The starting design is a 63-residue minibinder whose two helices, joined by a long loop, lie against an archaeal DUF371 domain-containing protein. All structures and binding effects described here come from computer modelling, not from measurement.

The target sequence: MAVDIVTARGHPNIKATHKSTLEITTEGHLTPKGDCIIAVNADKALADLHPALKEYIRRGYPLAIAIMVKDDPNSIDVFFAKGHRSLQLSDKKSIVVRKSNYINARTLAIKATKAAKDIDRELVEKMKDPSTVVKIIIASAPTRLETIQILFEHLQKQSL

The starting binder: MAPRITPETVDAILRSLRRGGPNPWADDADPPAGRPMTPAERREFFAEVERLFRRALREQARQ

On the binder's first helix, Ile13 and Leu17 rest against the target strand running from Ile76 to Phe80, while Ser16 hydrogen-bonds to the target's Asp77, Val78 and Lys114. On the second, Phe45, Val49, Leu52 and Phe53 follow the target helix bearing Arg144, Leu145, Ile148, Gln149 and Phe152. Throughout, residues numbered up to 63 are the binder's, and higher numbers are the target's. Each step modifies the best design so far and is compared with it.

Is p.Ser16Thr/p.Ala26Val/p.Phe45Leu bad news for binding? Yes, predicted binding suffers badly, and the model finds no reliable placement for the binder. Threonine adds a methyl group beside Ser16's hydrogen bonds, and leucine replaces a ring that lay against the target's Phe80, Arg144 and Leu145. Either could be disruptive, whereas Ala26 had no stable contact to lose.

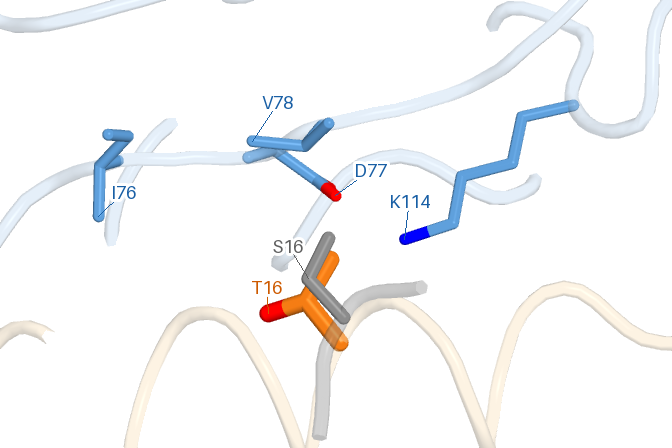
The binder's p.Ser16Thr near target Asp77, Val78 and Lys114, with the old side chain gray, the new one orange and target residues blue. These views use one predicted model apiece and draw its polar contacts as dashes; the text follows the consensus of the predictions, so the two can differ.

What happens to binding with p.Pro7Val/p.Ile13Val/p.Gly20His? It is predicted to decrease. Valine, one carbon shorter than isoleucine, still meets the target's Ile76 and Val78 but no longer reaches Phe152, a plausible cost. His20 settles against target Thr113, position 7 stays out of steady contact, and the binder's Gln60 loses its hydrogen bond to Gln156.

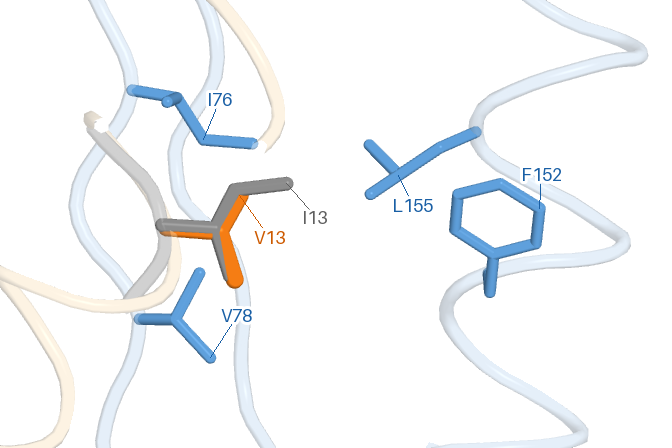
The binder's p.Ile13Val beside target Ile76, Val78 and Phe152.

Does p.Ser16Arg/p.Leu52Thr compromise recognition of the target? Yes, modelled recognition is severely compromised. Arg16 forms a salt bridge with the target's Asp120 and bonds to the Ile76 backbone, but gives up serine's hydrogen bonds to Asp77, Val78 and Lys114. Since Thr52 keeps the contact with Gln149, the lost serine network is the likelier cause.

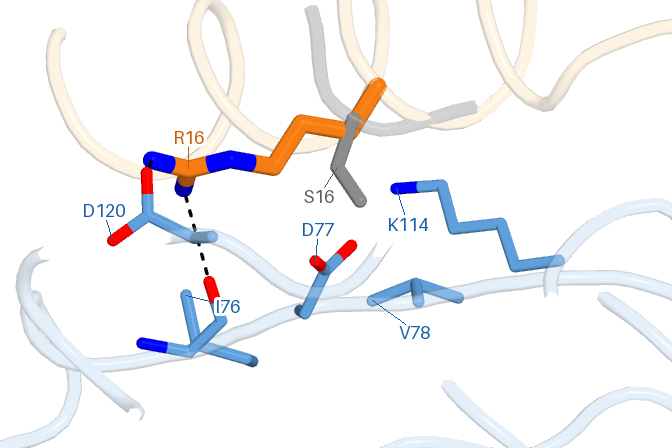
The binder's p.Ser16Arg among target Ile76, Asp77, Lys114 and Asp120.

Does p.Asp27Thr/p.Phe53Asp spell trouble for binding? Yes, computed binding suffers. Phe53 covered the target's hydrophobic Ile148 and Phe152, a surface that offers a carboxylate little. The binder shifts, and Asp53 pairs with target Arg144 instead, while the contacts of Ile5 with Phe152 and Trp25 with Phe80 disappear. Position 27 has no steady partner before or after.

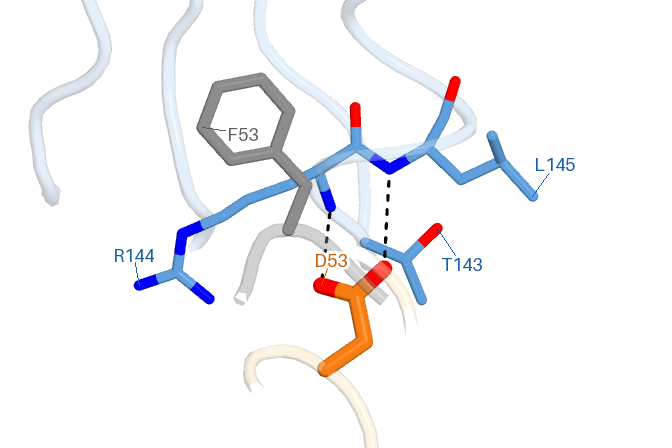
The binder's p.Phe53Asp near target Thr143, Arg144 and Leu145, with the old binder overlaid on the new pose.

Suppose p.Ile5Val/p.Trp25Pro comes in: how does binding respond? It stays about put in the prediction. Near the binder's N-terminus, Val5 retains the target's Phe152 and Gln156 and trades Ser159 for Leu155. In the long loop, Pro25 gives up tryptophan's packing against Phe80 and Arg144 but makes a backbone hydrogen bond to Arg144. The large ring seems replaceable, though the design is not kept.

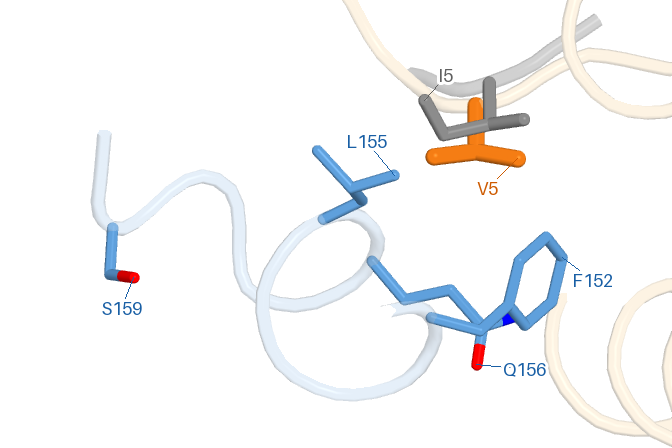
The binder's p.Ile5Val beside target Phe152, Leu155, Gln156 and Ser159.

Is recognition compromised by p.Ser16Pro/p.Phe53Tyr? Yes, it is predicted to fall sharply, with no dependable bound arrangement. Proline removes Ser16's hydroxyl and, lacking a backbone NH, tends to distort helices. Tyrosine adds just a hydroxyl to the ring facing target Ile148 and Phe152. Chemistry points to the proline, although this pair cannot separate them.

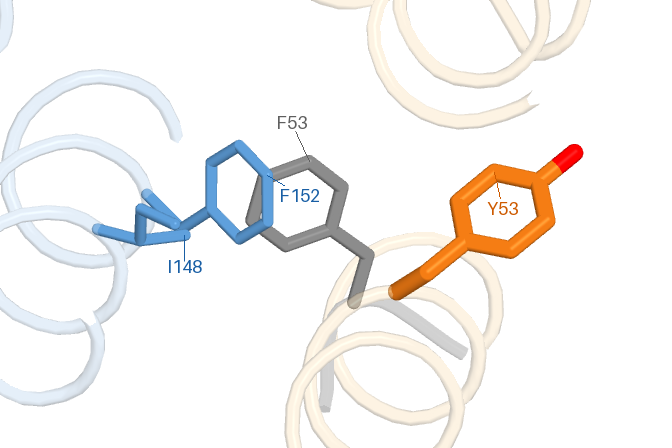
The binder's p.Phe53Tyr beside target Ile148 and Phe152.

Is p.Leu17Lys/p.Asn23Trp bad news for binding? Yes, modelled binding suffers greatly, and where the binder sits becomes uncertain. Leu17 nestled among the target's Val78, Phe80 and Ile148, where burying a lysine's charge would probably be expensive. Asn23 had no lasting contact, but a bulky tryptophan in that loop might also interfere.

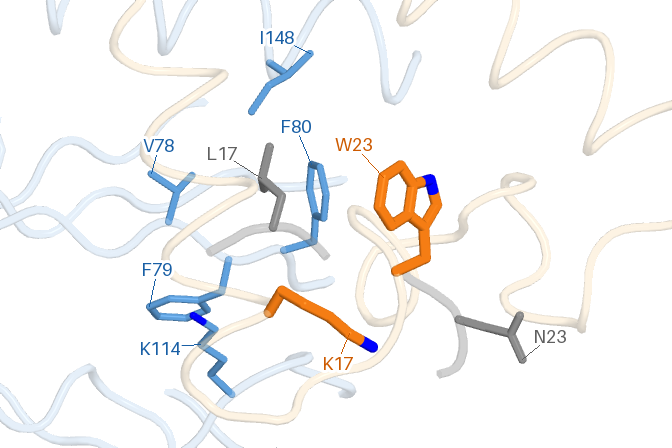
The binder's p.Leu17Lys/p.Asn23Trp overlaid on the earlier pose, with target Val78, Phe80, Lys114 and Ile148.

What does p.Ile13Leu/p.Glu48Leu do to binding? Computed binding decreases. Leu13 keeps the target's Ile76, Val78 and Phe152 and even adds Leu155, while Leu48 loses the contact that glutamate made with Leu145. That loss, or leucine's different branching at position 13, could be responsible. Extra hydrophobicity alone does not ensure a better fit.

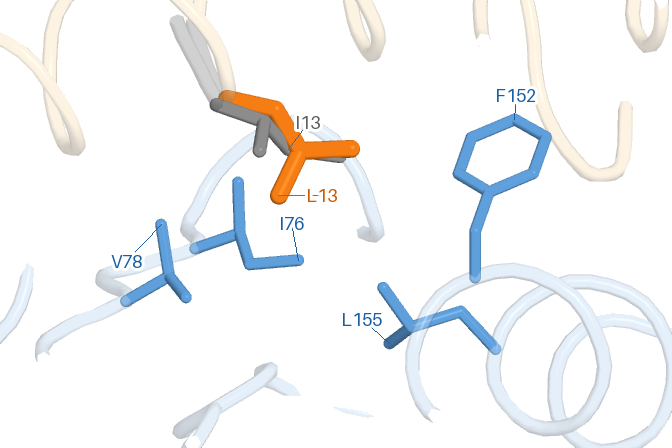
The binder's p.Ile13Leu among target Ile76, Val78, Phe152 and Leu155.

Does p.Thr9Arg/p.Leu52Ala compromise recognition? Yes, in the model it does. Arg9 exchanges threonine's hydrogen bonds with target Asn74 for a bond to the Ile76 backbone and a salt bridge to Asp120, and Ala52 touches Ile148 in place of Gln149. The binder shifts, taking Val10 and Ile13 off Phe152. The new charge pair apparently fails to repay those losses.

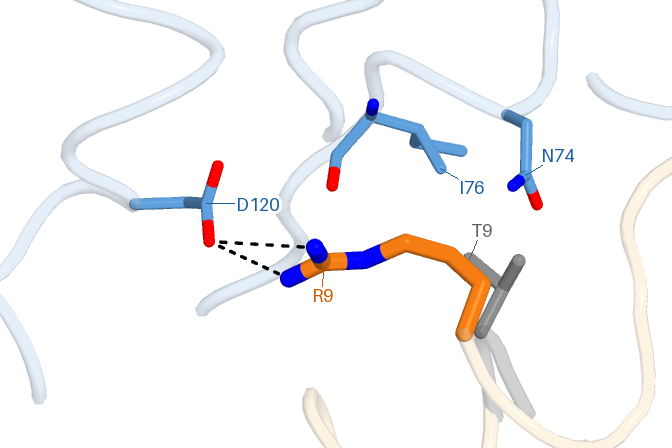
The binder's p.Thr9Arg near target Asn74, Ile76 and Asp120, with the old binder overlaid on the new pose.

Would p.Gly20Ala/p.Phe53Tyr be bad news for binding? No, the prediction is roughly neutral, and the starting design stays. Tyr53 keeps both of phenylalanine's partners and hydrogen-bonds to the target's Ile148 backbone, although Ile13 slips off Phe152. Ala20 only grazes Thr113. Tyrosine is tolerated here, which strengthens the case against proline in the earlier pairing.

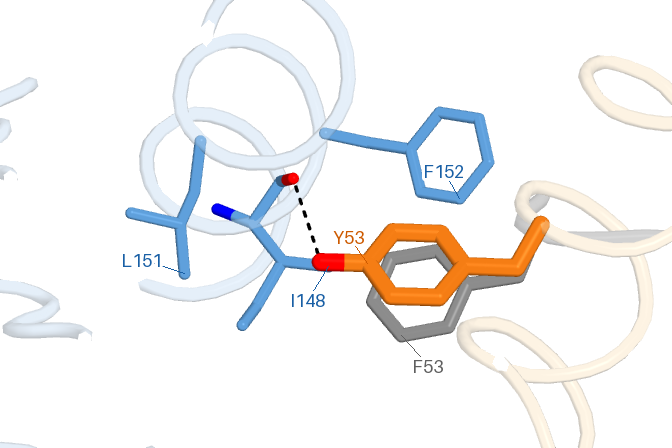
The binder's p.Phe53Tyr near target Ile148, Leu151 and Phe152.

Where does p.Arg4Trp/p.Ile13Val take binding? Downward, according to the model. Trp4 replaces a backbone hydrogen bond to target Ser159 with packing against Asp71, Pro73, Ser159 and Leu160. Yet Val13 again falls short of Phe152, and Val10 loses it too. The repeat suggests that valine is too small for position 13.

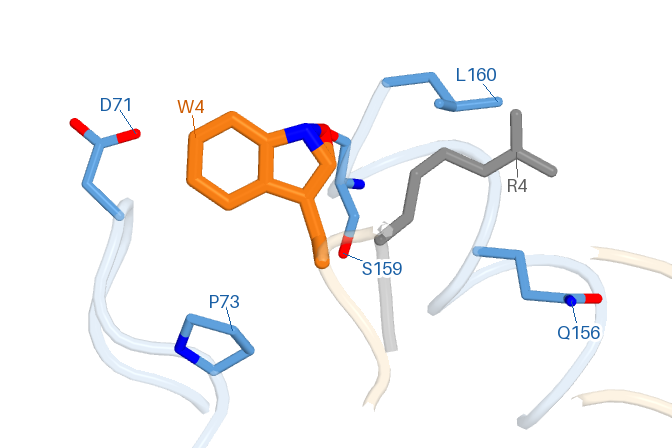
The binder's p.Arg4Trp among target Asp71, Pro73, Ser159 and Leu160.

Does p.Asp27Glu/p.Ala33Gly impair recognition of the target? No, predicted recognition is essentially unaffected, and neither substitution is kept. Both positions lie in the binder's long loop, without steady target contact before or after, so a longer acid and a missing methyl group probably have little to disturb.

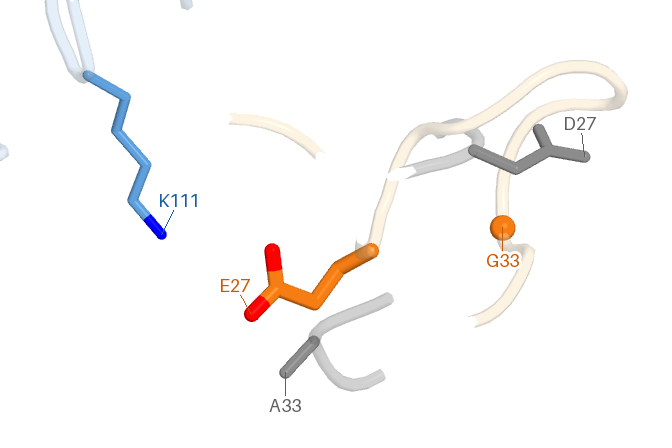
The binder's p.Asp27Glu/p.Ala33Gly with target Lys111, the old binder overlaid on the new pose.

Is p.Ala2Pro/p.Phe53Leu bad news for binding? No, good news: predicted binding rises, and this becomes the best design so far. Leu53 still covers the target's Ile148 and Phe152, so that patch appears not to require an aromatic ring. Pro2 gains a contact with Leu160, while Val49 loses Ile148. Either substitution, or both, may supply the gain.

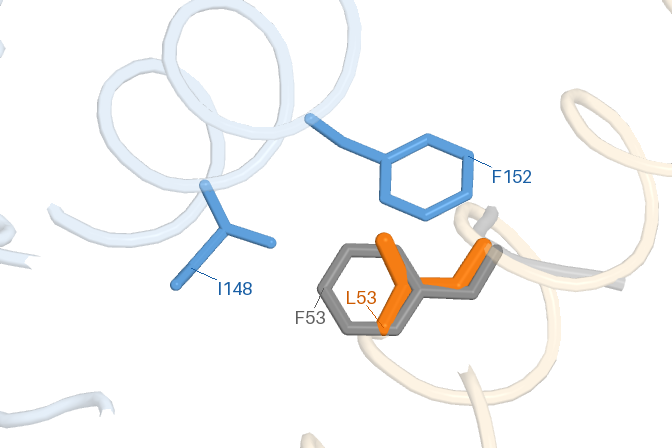
The binder's p.Phe53Leu beside target Ile148 and Phe152.

What happens to binding when p.Glu8Gln/p.Leu53Ala/p.Ala56Leu follows? The computed result is a decrease. Ala53 holds on to the target's Phe152 but cannot reach Ile148, and Leu56 only meets Phe152, as alanine already did. On the first helix, Gln8 loosens the contact with Asn74. Val49 and Leu52 pick up contacts, but moving the bulk along the helix apparently does not compensate.

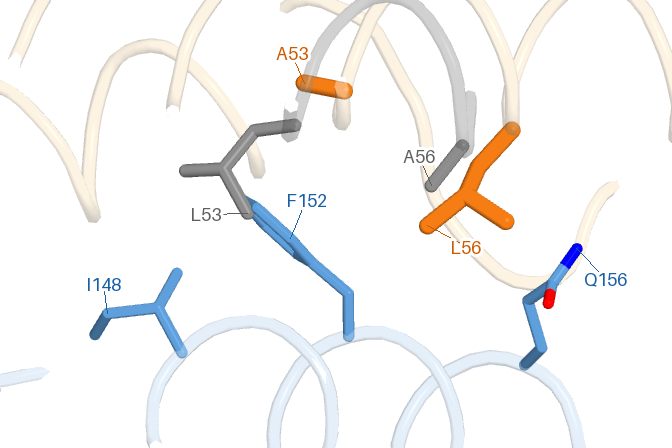
The binder's p.Leu53Ala/p.Ala56Leu beside target Ile148, Phe152 and Gln156.

Does p.Ile5Val/p.Ala12Asn/p.Asn23Leu compromise recognition? No, modelled recognition improves, and all three substitutions carry forward. Asn12 hydrogen-bonds to the target's Asn74 backbone, which alanine's side chain cannot do. Leu23 packs against Phe80, Thr113 and Arg144, where asparagine merely brushed Arg144, and Trp25 eases away from that arginine. Val5 drops only Ser159 and was part of a neutral pair earlier, so the other two are likelier contributors.

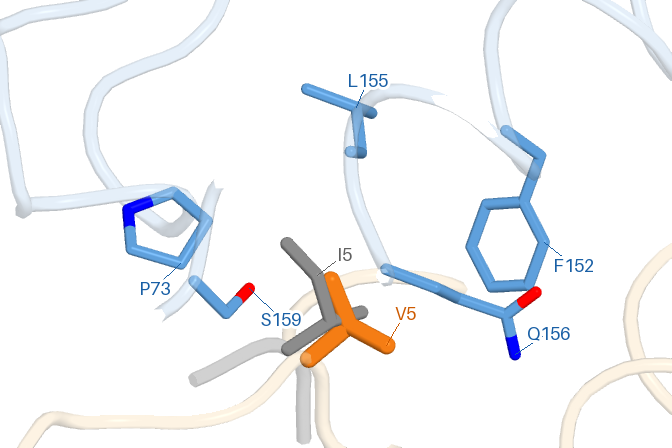
The binder's p.Ile5Val near target Phe152, Leu155, Gln156 and Ser159.

Does p.Leu17Glu/p.Asp30Ile mean trouble for binding? Yes, predicted binding suffers heavily, and no trustworthy complex emerges. Leu17 by now touches the target's Val78, Phe79, Phe80 and Ile148, whereas Asp30 only skims His84. Both charges have now accompanied a collapse at position 17, suggesting that this site needs a nonpolar occupant.

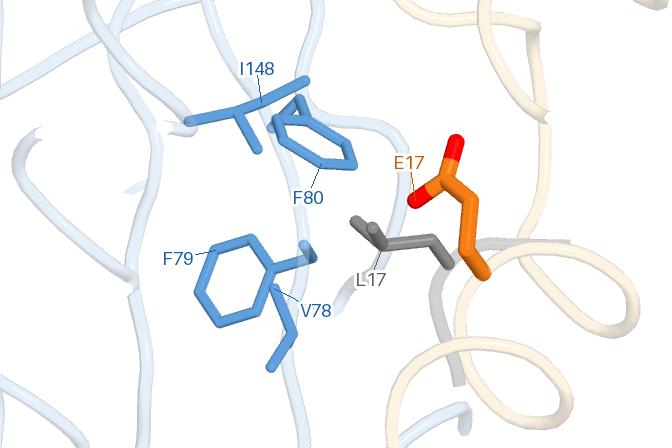
The binder's p.Leu17Glu among target Val78, Phe79, Phe80 and Ile148.

How does binding respond to p.Trp25Ala/p.Asp30Ala? It increases in the model, and both alanines are kept. Position 25 has only a glancing contact with target Arg144 before and after, and position 30 swaps a faint touch on His84 for one on Lys82. These contacts do not explain the gain; perhaps smaller side chains let the loop settle differently.

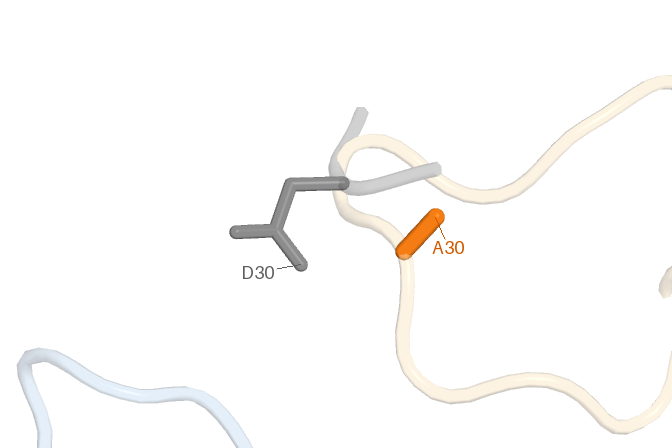
The binder's p.Asp30Ala, with the old binder overlaid on the new pose and no target residue close enough to draw.

Is recognition compromised by p.Leu52His/p.Leu53Gln? Yes, computed recognition drops steeply. His52 loses the target's Leu145 and hardly reaches Gln149 or Glu153, while Gln53 keeps Phe152 but loses Ile148. The binder's Ala56 also parts from Phe152 and Gln156. Two polar side chains probably make a poor cover for this largely hydrophobic face.

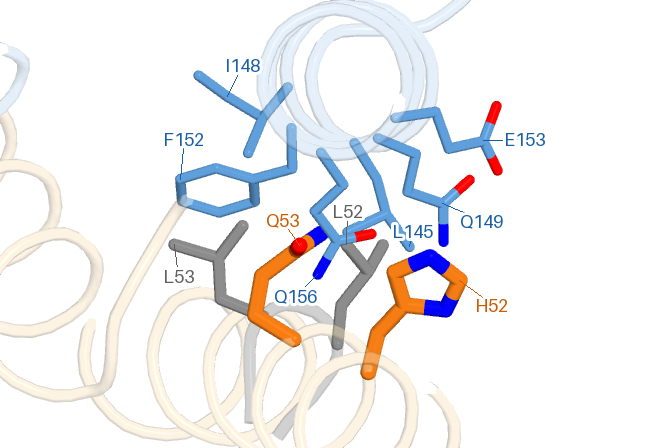
The binder's p.Leu52His/p.Leu53Gln along target Leu145, Ile148, Gln149 and Phe152.

The best design overall carries p.Ala2Pro/p.Ile5Val/p.Ala12Asn/p.Asn23Leu/p.Trp25Ala/p.Asp30Ala/p.Phe53Leu. It is predicted to bind far better than the start, with a confidently modelled interface in which the unchanged Asp27 now forms a salt bridge with target Arg144.

Its sequence: MPPRVTPETVDNILRSLRRGGPLPAADDAAPPAGRPMTPAERREFFAEVERLLRRALREQARQ

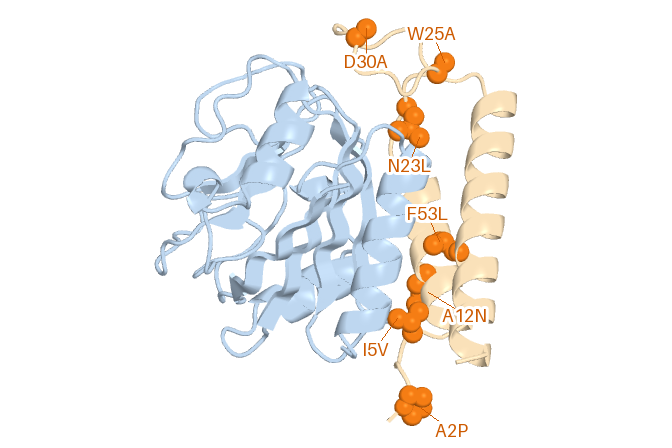
The whole final complex, with the target pale blue, the binder pale orange and side chains that differ from the start as orange spheres.

For this target, the predictions favor a nonpolar cover over Ile76, Val78, Phe80, Leu145, Ile148 and Phe152. On the binder, that means isoleucine at 13, leucine at 17 and 52, and a hydrophobic side chain at 53 long enough to span Ile148 and Phe152, with leucine in the best design. Val5, Val10, Phe45 and Leu23 extend the cover. Beside it, the predictions favor small hydrogen-bonding residues: Ser16 for the target's Asp77, Val78 and Lys114, and Thr9 for Asn74. Alanines suffice at loop positions 25 and 30.

Because substitutions always came in groups, each preference is an inference. The modelled results argue against replacing Ser16, putting a charge at 17, shortening 13, or making 52 and 53 tiny or strongly polar. They also discourage trading existing contacts for salt bridges to the target's Asp120 or Arg144.